# Mutating a minibinder against OIG-4

The target was the immunoglobulin domain-containing protein OIG-4 from Caenorhabditis elegans.

Target sequence: RGGRRGGKGKGKSNLQFAQVAEFSLVQTVLSDNRSAQIITGSHFSQTYRLGYKLLIICKARGDPRPTIKWYKEGAEIQPKASIHYYEKPIENDTIWSKLEVDPATMGDQGVYACVANNPHGVMAKNFKAEYTY

Starting binder sequence: QPPGEIRVNPARQSVEEIAAALERLELRGEPALLRAVLHLIERQRPAKGRAIARELERRRRARQ

Modelled complex:
């Protein structure tokens, strides 16, 4: 016989009141833990030399595994030959992402953002890139 | 300067709650982050994103 059994929400009795409170608390905690979170990343102040690489890294966790989108000055970054994206899924819940600008020029200076997203939430962080000669 | 960051839940938070969070970003001098997050919300939830944008504009006008 194959039950089915481990059903949640098995009616509304006095036991059900306590289980509904526990179930609601568990569901709330799971939802909070499930939301996209940026857990590590590059330092928020990024200095680069003209003609060398600008590298910014962002790592996010969530259930389901988040997606990461990179922005510059609030807009989607337009493709160009110097811009490369690298991604690596880690475990079942984590994504590592690197934005690489190589070679980086004066025009690559500005505020970048890593935006991590899944159905349970959005988290974003910015990074200020400034060049030196 | 400390890093700008924000965390929102468009599925559970109201238009007003998200607009307030984005307003705080703007008031702290992080408009680029505001624009990126709002752009993502608008792509995923167009009607809610537009409502958030309208509420943000209303708040801007109310600040003098």
């Amino acid at each position: 016989r194959g039950g089915r059994r481990g059903g949640k929400g098995k009616g509304k009795s006095n036991l059900q009141f306590a289980q509904v409170a526990e179930f609601s608390l568990v569901q709330t905690v799971l939802s909070d833990n499930r939301s996209a979170q940026i857990i590590t990343g590059s330092h928020f102040s990024q200095t680069y030399r003209l003609g060398y690489k600008l590298l910014i890294i962002c790592k996010a966790r969530g259930d389901p595994r988040p997606t990461i989108k990179w922005y510059k000055e609030g807009a989607e970054i337009q493709p160009k030959a110097s811009i490369h994206y690298y991604e690596k899924p880690i475990e079942n819940d984590t994504i590592w992402s690197k934005l690489e600008v190589d070679p980086a020029t004066m025009g690559d200076q500005g505020v970048y953002a890593c935006v991590a997203n899944n159905p349970h939430g959005v988290m974003a962080k910015n990074f200020k890139a400034e060049y030196t000669y | 300067q400390p890093p700008g960051e924000i965390r929102v839940n468009p599925a559970r938070q109201s238009v007003e709650e998200i607009a307030a969070a984005l307003e705080r970003l703007e008031l702290r001098g992080e408009p680029a982050l505001l624009r990126a997050v709002l752009h993502l919300i608008e792509r995923q939830r167009p009607a809610k994103g537009r409502a958030i944008a309208r509420e943000l504009e209303r708040r801007r006008r109310a600040r003098q």

All structures and outcomes here are computed predictions, not measurements, and real binding may differ.

## The second helix and the binder's strand

The first candidate carried the binder mutation Ala36→Met and ranked far worse than the starting baseline. Both residues, in the second helix, rested against target Tyr71, but with methionine, binder Ala32 lost target Glu73 and binder Pro10 lost target Val122. The longer side chain probably crowded a close fit.

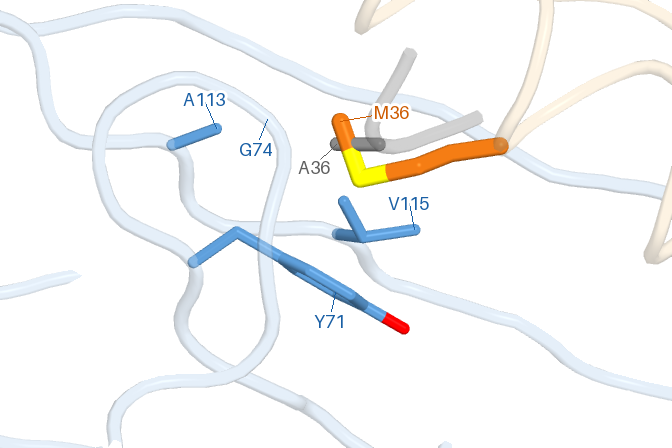
Ala36→Met beside target Tyr71 and Val115, with the old side chain gray, the new one orange and target residues blue. Each close-up shows one of several predicted models, with close polar atoms joined by dashes; some don't hold up in repeat predictions, and the text doesn't count them.

Gln1→Trp, Pro3→Leu and Arg7→Tyr together left predicted binding essentially unchanged. The tryptophan and leucine lay against target Phe44 and Phe127. On the binder's strand, the tyrosine kept arginine's hydrogen bond to target Ser35 and also reached target Val29 and Leu30. This broader contact brought no net gain, and the mutations were not kept.

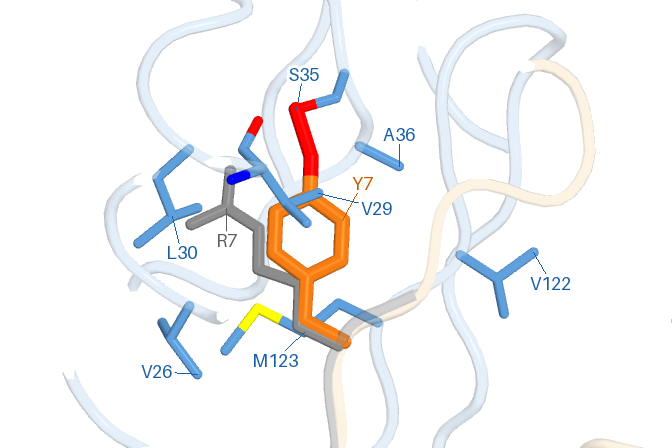
Arg7→Tyr near target Val29, Leu30, Ser35 and Met123, with the old binder overlaid on the new pose.

Combining Gly4→Ser, Arg7→Trp, Ala32→Leu and Arg43→Asp was predicted to weaken binding. Binder Arg43 had formed a salt bridge with target Glu76 while sitting near the like-charged target Lys69. Aspartate paired with the lysine but gave up the glutamate. Binder Ser4 kept only part of glycine's hydrogen bonding to target Asn126, though no single mutation could be blamed.

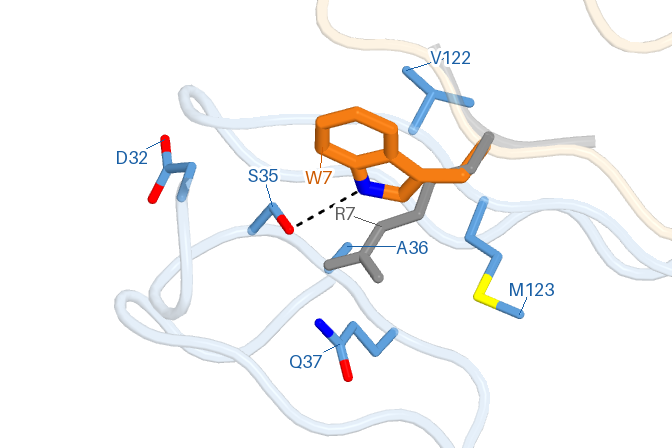
Arg7→Trp beside target Ser35, Gln37 and Met123.

Gly4→Phe, in the loop before the strand, ranked worse. The backbone bonds to target Asn126 survived and the ring reached target Val20, but the binder shifted, and its Pro10 and Leu40 both lost target Val122. Accommodating the ring may have cost packing elsewhere.

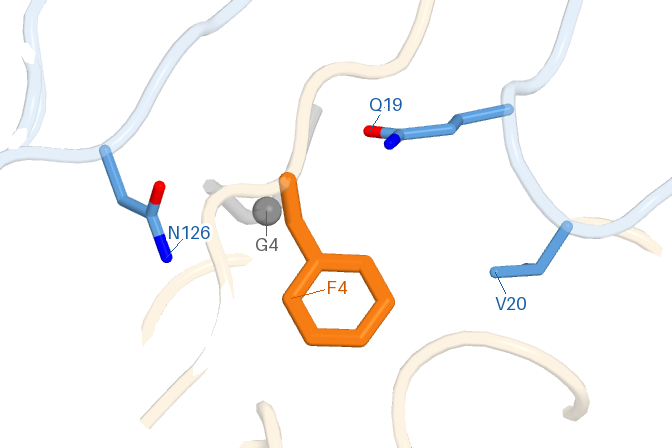
Gly4→Phe near target Gln19, Val20 and Asn126, with the old binder overlaid on the new pose.

## The helix face around target Tyr71

A candidate with Leu33→His, Ala36→Met and His39→Ile was expected to reduce affinity sharply. Binder Leu33 had lain against target Ala124 and Lys125, while binder His39 had made a hydrogen bond to target Tyr71 that isoleucine's side chain cannot supply. No reliable pose emerged, so the new contacts were unknown, but Ala36→Met had already ranked far worse alone.

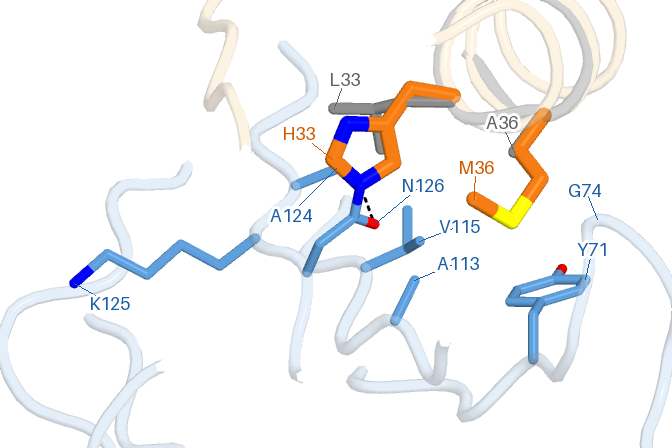
Leu33→His and Ala36→Met with target Tyr71, Ala124 and Lys125, the old binder overlaid on the new pose.

With Arg7→Ser, Arg12→Gln, Arg35→His and Ala36→Tyr, predicted binding was greatly reduced. The binder adopted a different pose, its Tyr36 against target Lys69, Tyr71 and Val115, and the arginines' hydrogen bonds to target Ser35, Ser31 and Glu73 disappeared. Bulk at position 36 was again a plausible cause, though not isolated here.

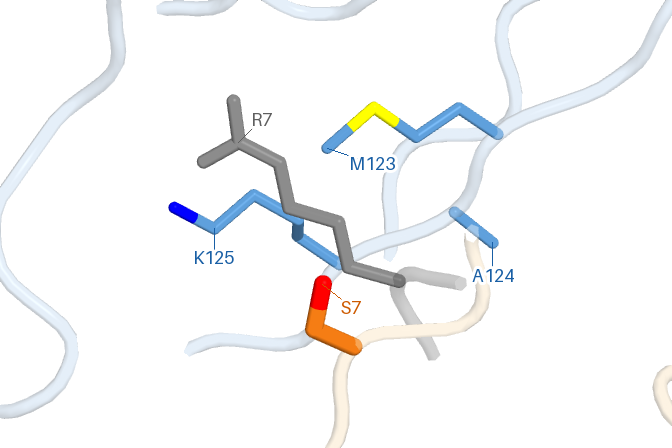
Arg7→Ser near target Met123, Ala124 and Lys125, with the old binder overlaid on the new pose.

Arg35→Asn alone was predicted to be tolerated, with no gain to displace the baseline. Asparagine stayed against target Gly74 but lost the hydrogen bond to the backbone of target Glu73, suggesting that this bond was dispensable.

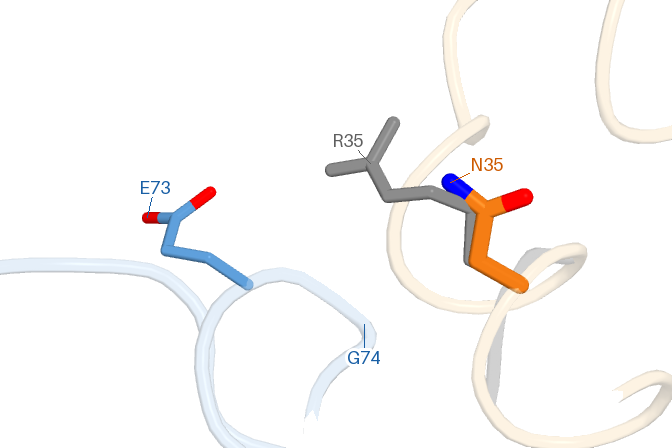
Arg35→Asn beside target Glu73 and Gly74.

## The strand along target Met123

Ile6→Val, Arg7→Gly, Pro31→Ser and Arg43→Gln ranked level with the baseline and were not kept. Valine preserved the backbone bond to target Ala124, while glycine gave up arginine's contacts with target Ser35 and Gln37. Glutamine, which can both donate and accept hydrogen bonds, linked target Lys69 and Glu76. Gains and losses may have cancelled.

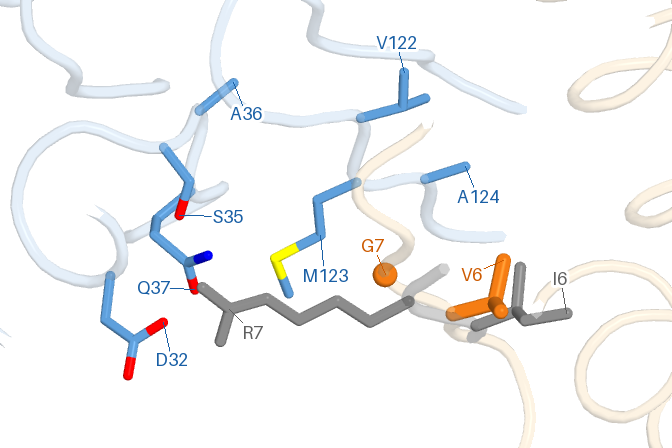
Arg7→Gly and Ile6→Val near target Ser35, Met123 and Ala124.

Arg7→Ala alone was predicted to strengthen binding and became the new baseline. Alanine still touched target Met123 but let go of target Ser35 and Gln37. The strand paired with the target through its backbone, so a long, flexible side chain may have been unnecessary. No contact was gained, however, and the contacts alone did not explain the improvement.

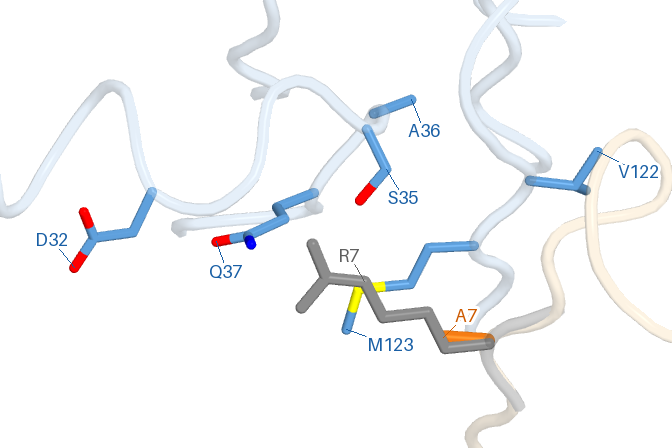
Arg7→Ala beside target Ser35, Gln37 and Met123.

## The second helix's far end and the strand

Arg45→Tyr left predicted binding unchanged and was set aside. In the loop after the second helix, both side chains only grazed target Pro119, apparently offering the ring little surface to cover.

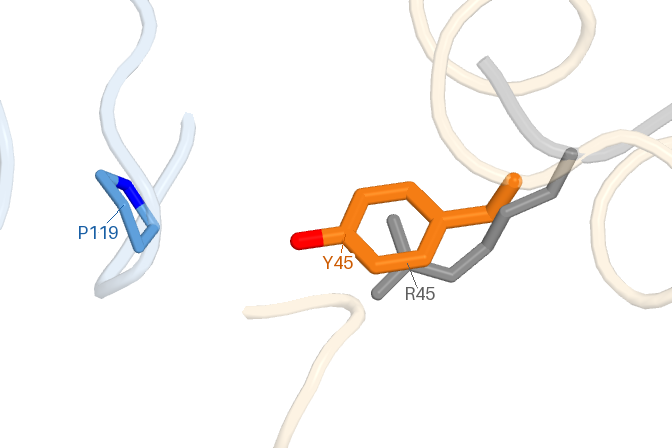
Arg45→Tyr near target Pro119.

The combination of Ile6→Val, Ile18→Val and Arg43→Gln ranked about the same, so the baseline stayed. Binder Arg43 had no consistent partner in this baseline, whereas glutamine bonded to target Lys69 and Glu76. Binder Val6 held its backbone pairing and position 18 stayed out of the interface, but binder Ala32 lost target Val111.

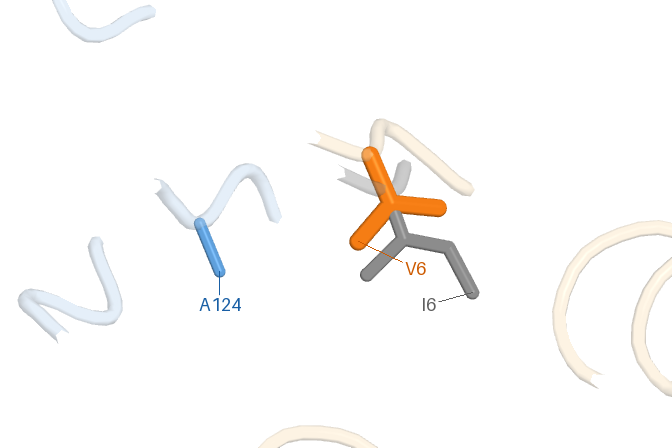
Ile6→Val beside target Ala124.

Ile6→Val, Glu42→Leu, Arg43→Gln and Arg45→Tyr were together expected to reduce affinity slightly. Glutamine again bridged target Lys69 and Glu76, while neither the leucine nor the tyrosine found a lasting target partner. Hydrophobic groups with nothing to cover may have been a small liability, but the contacts gave no clear cause.

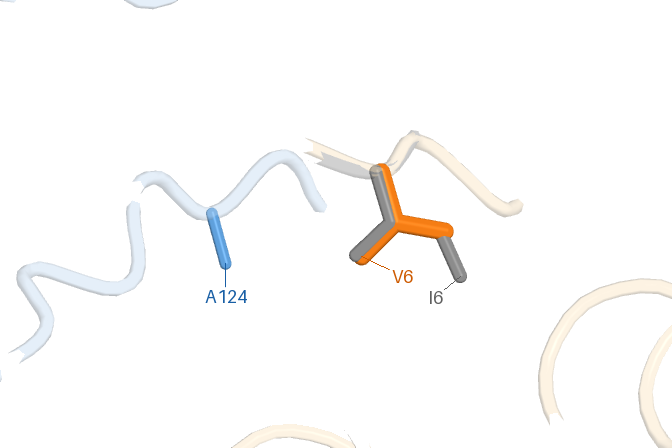
Ile6→Val with target Ala124.

## The patch around target Val122 and Ala124

A candidate carrying Ile6→Phe, Leu40→Ala and Ala62→Glu ranked worse. Binder Leu40 had covered target Val115, Asn117 and Val122, a largely hydrophobic patch, whereas alanine made only a backbone hydrogen bond to that asparagine. Phenylalanine kept the backbone pairing with target Ala124, and binder position 62 lay outside the interface.

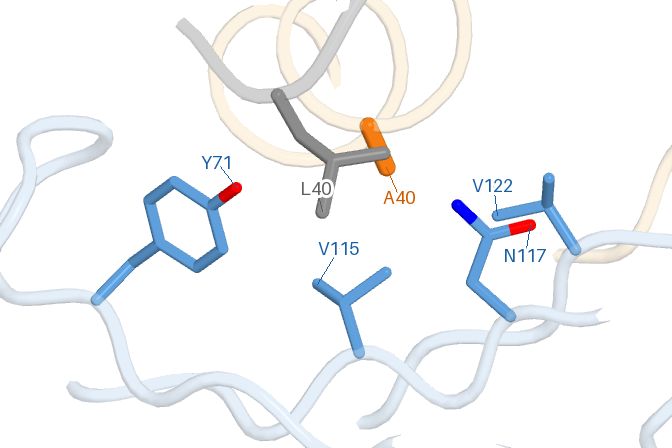
Leu40→Ala near target Val115, Asn117 and Val122.

With Ala7→Gln, Leu40→Ala and Arg54→Glu, predicted binding was unchanged, as was the baseline. Binder Ala40 only skimmed the patch and position 54 had no stable target partner, but the glutamine touched target Leu30 and Met123 and bonded to target Ser35. Either it compensated for the missing leucine, or the previous candidate's decline owed more to its other mutations.

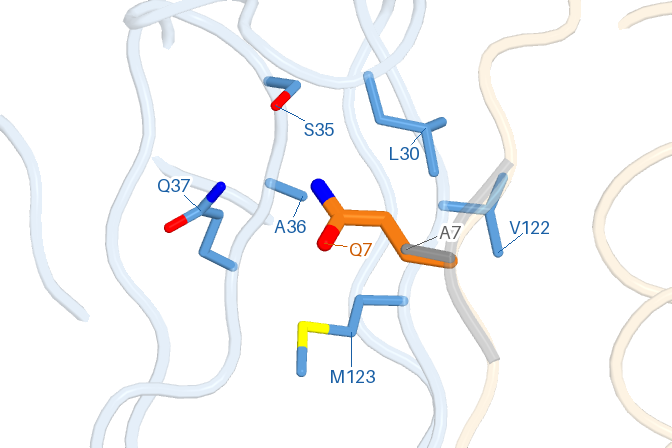
Ala7→Gln near target Leu30, Ser35 and Met123, with the old binder overlaid on the new pose.

Gly4→His, Ile6→Lys, Ala36→Ile and His39→Ile were predicted to be severely damaging together. The original residues had paired with the backbone of target Asn126 and Ala124 and rested against target Tyr71. The mutated binder could not be placed with confidence. Disturbing strand and helix at once may have been too much, and position 36 had again grown larger.

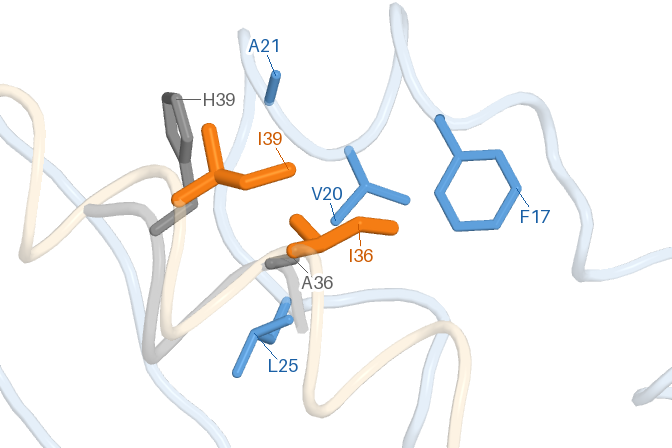
Ala36→Ile and His39→Ile with target Phe17, Val20 and Leu25, the old binder overlaid on the new pose.

## The rim of the interface

Ile6→Val, Arg43→Gln, Gln44→Glu and Ala51→Arg ranked slightly better, and all four entered the baseline. Binder Gln43 gained a hydrogen bond to target Lys69, and valine kept the strand pairing. Binder position 44 still only brushed target Asn117, and position 51 had no regular target contact. The first two mutations had appeared before without a gain, so the credit belonged to the set.

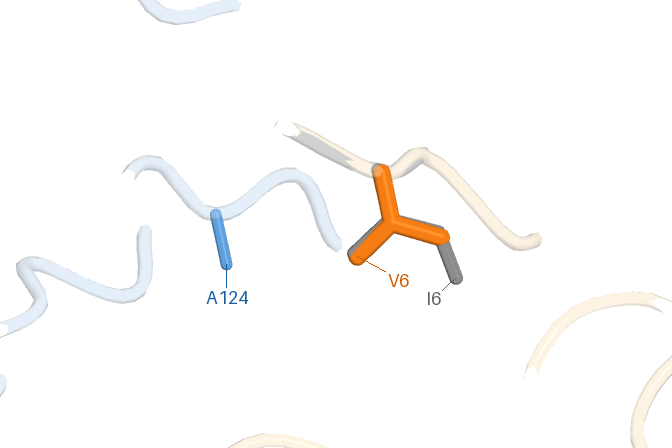
Ile6→Val next to target Ala124.

Predicted binding was slightly improved by Arg12→Gly, Leu25→Val and Arg45→Tyr, which were also carried forward. Binder positions 12 and 25 had no persistent target contact before or after, and position 45 remained at the fringe of target Pro119. The contacts did not account for this small gain.

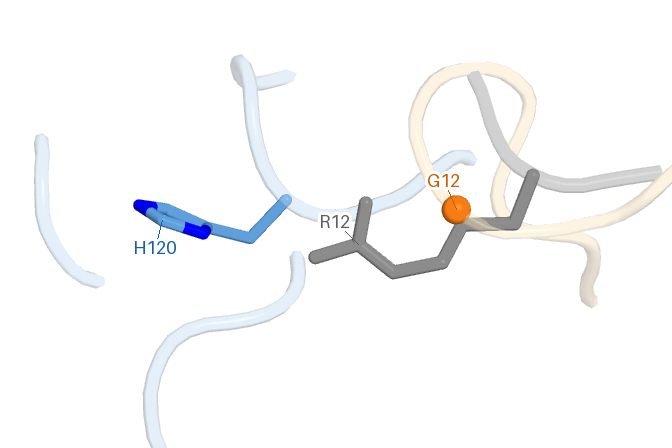
Arg12→Gly with target His120.

## The whole interface

The best design carried Ile6→Val, Arg7→Ala, Arg12→Gly, Leu25→Val, Arg43→Gln, Gln44→Glu, Arg45→Tyr and Ala51→Arg. It ranked far better than the start, and its interface was predicted with confidence.

Final binder sequence: QPPGEVAVNPAGQSVEEIAAALERVELRGEPALLRAVLHLIEQEYPAKGRRIARELERRRRARQ

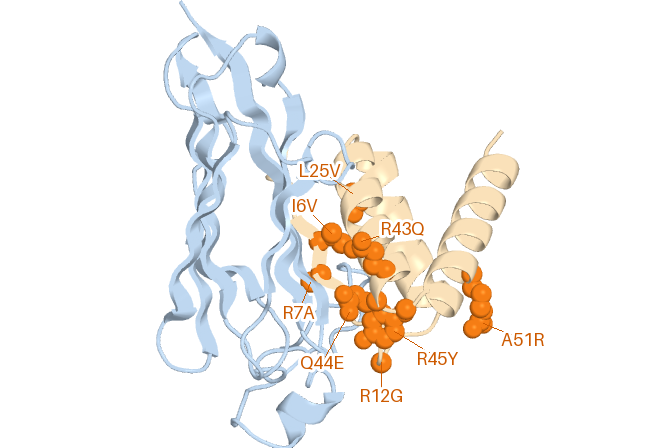
The final complex, with the target pale blue, the binder pale orange and side chains that differ from the start as orange spheres.

The predictions favored a binder whose Gly4, Val6 and Val8 paired backbone to backbone with target Asn126, Ala124 and Val122, alongside a salt bridge from binder Glu5 to target Lys125. Glycine suited position 4, and valine or isoleucine suited position 6. Alanine at position 7, against target Met123, was the only mutation to improve predicted binding on its own, although larger residues were tolerated there in some combinations.

On the helix, the favored arrangement put a small Ala36 and a hydrogen-bonding His39 against target Tyr71. Binder Leu33 and Leu40 supplied hydrophobic packing on either side, though the need for Leu40 was uncertain. Neutral, polar glutamine fitted position 43 near target Lys69 and Glu76, without an isolated benefit.

Above all, the predictions argued against enlarging binder position 36, since every candidate that did so ranked far worse. They also disfavored phenylalanine at position 4, and gave no reward for simply adding contacts around the binder's N-terminus.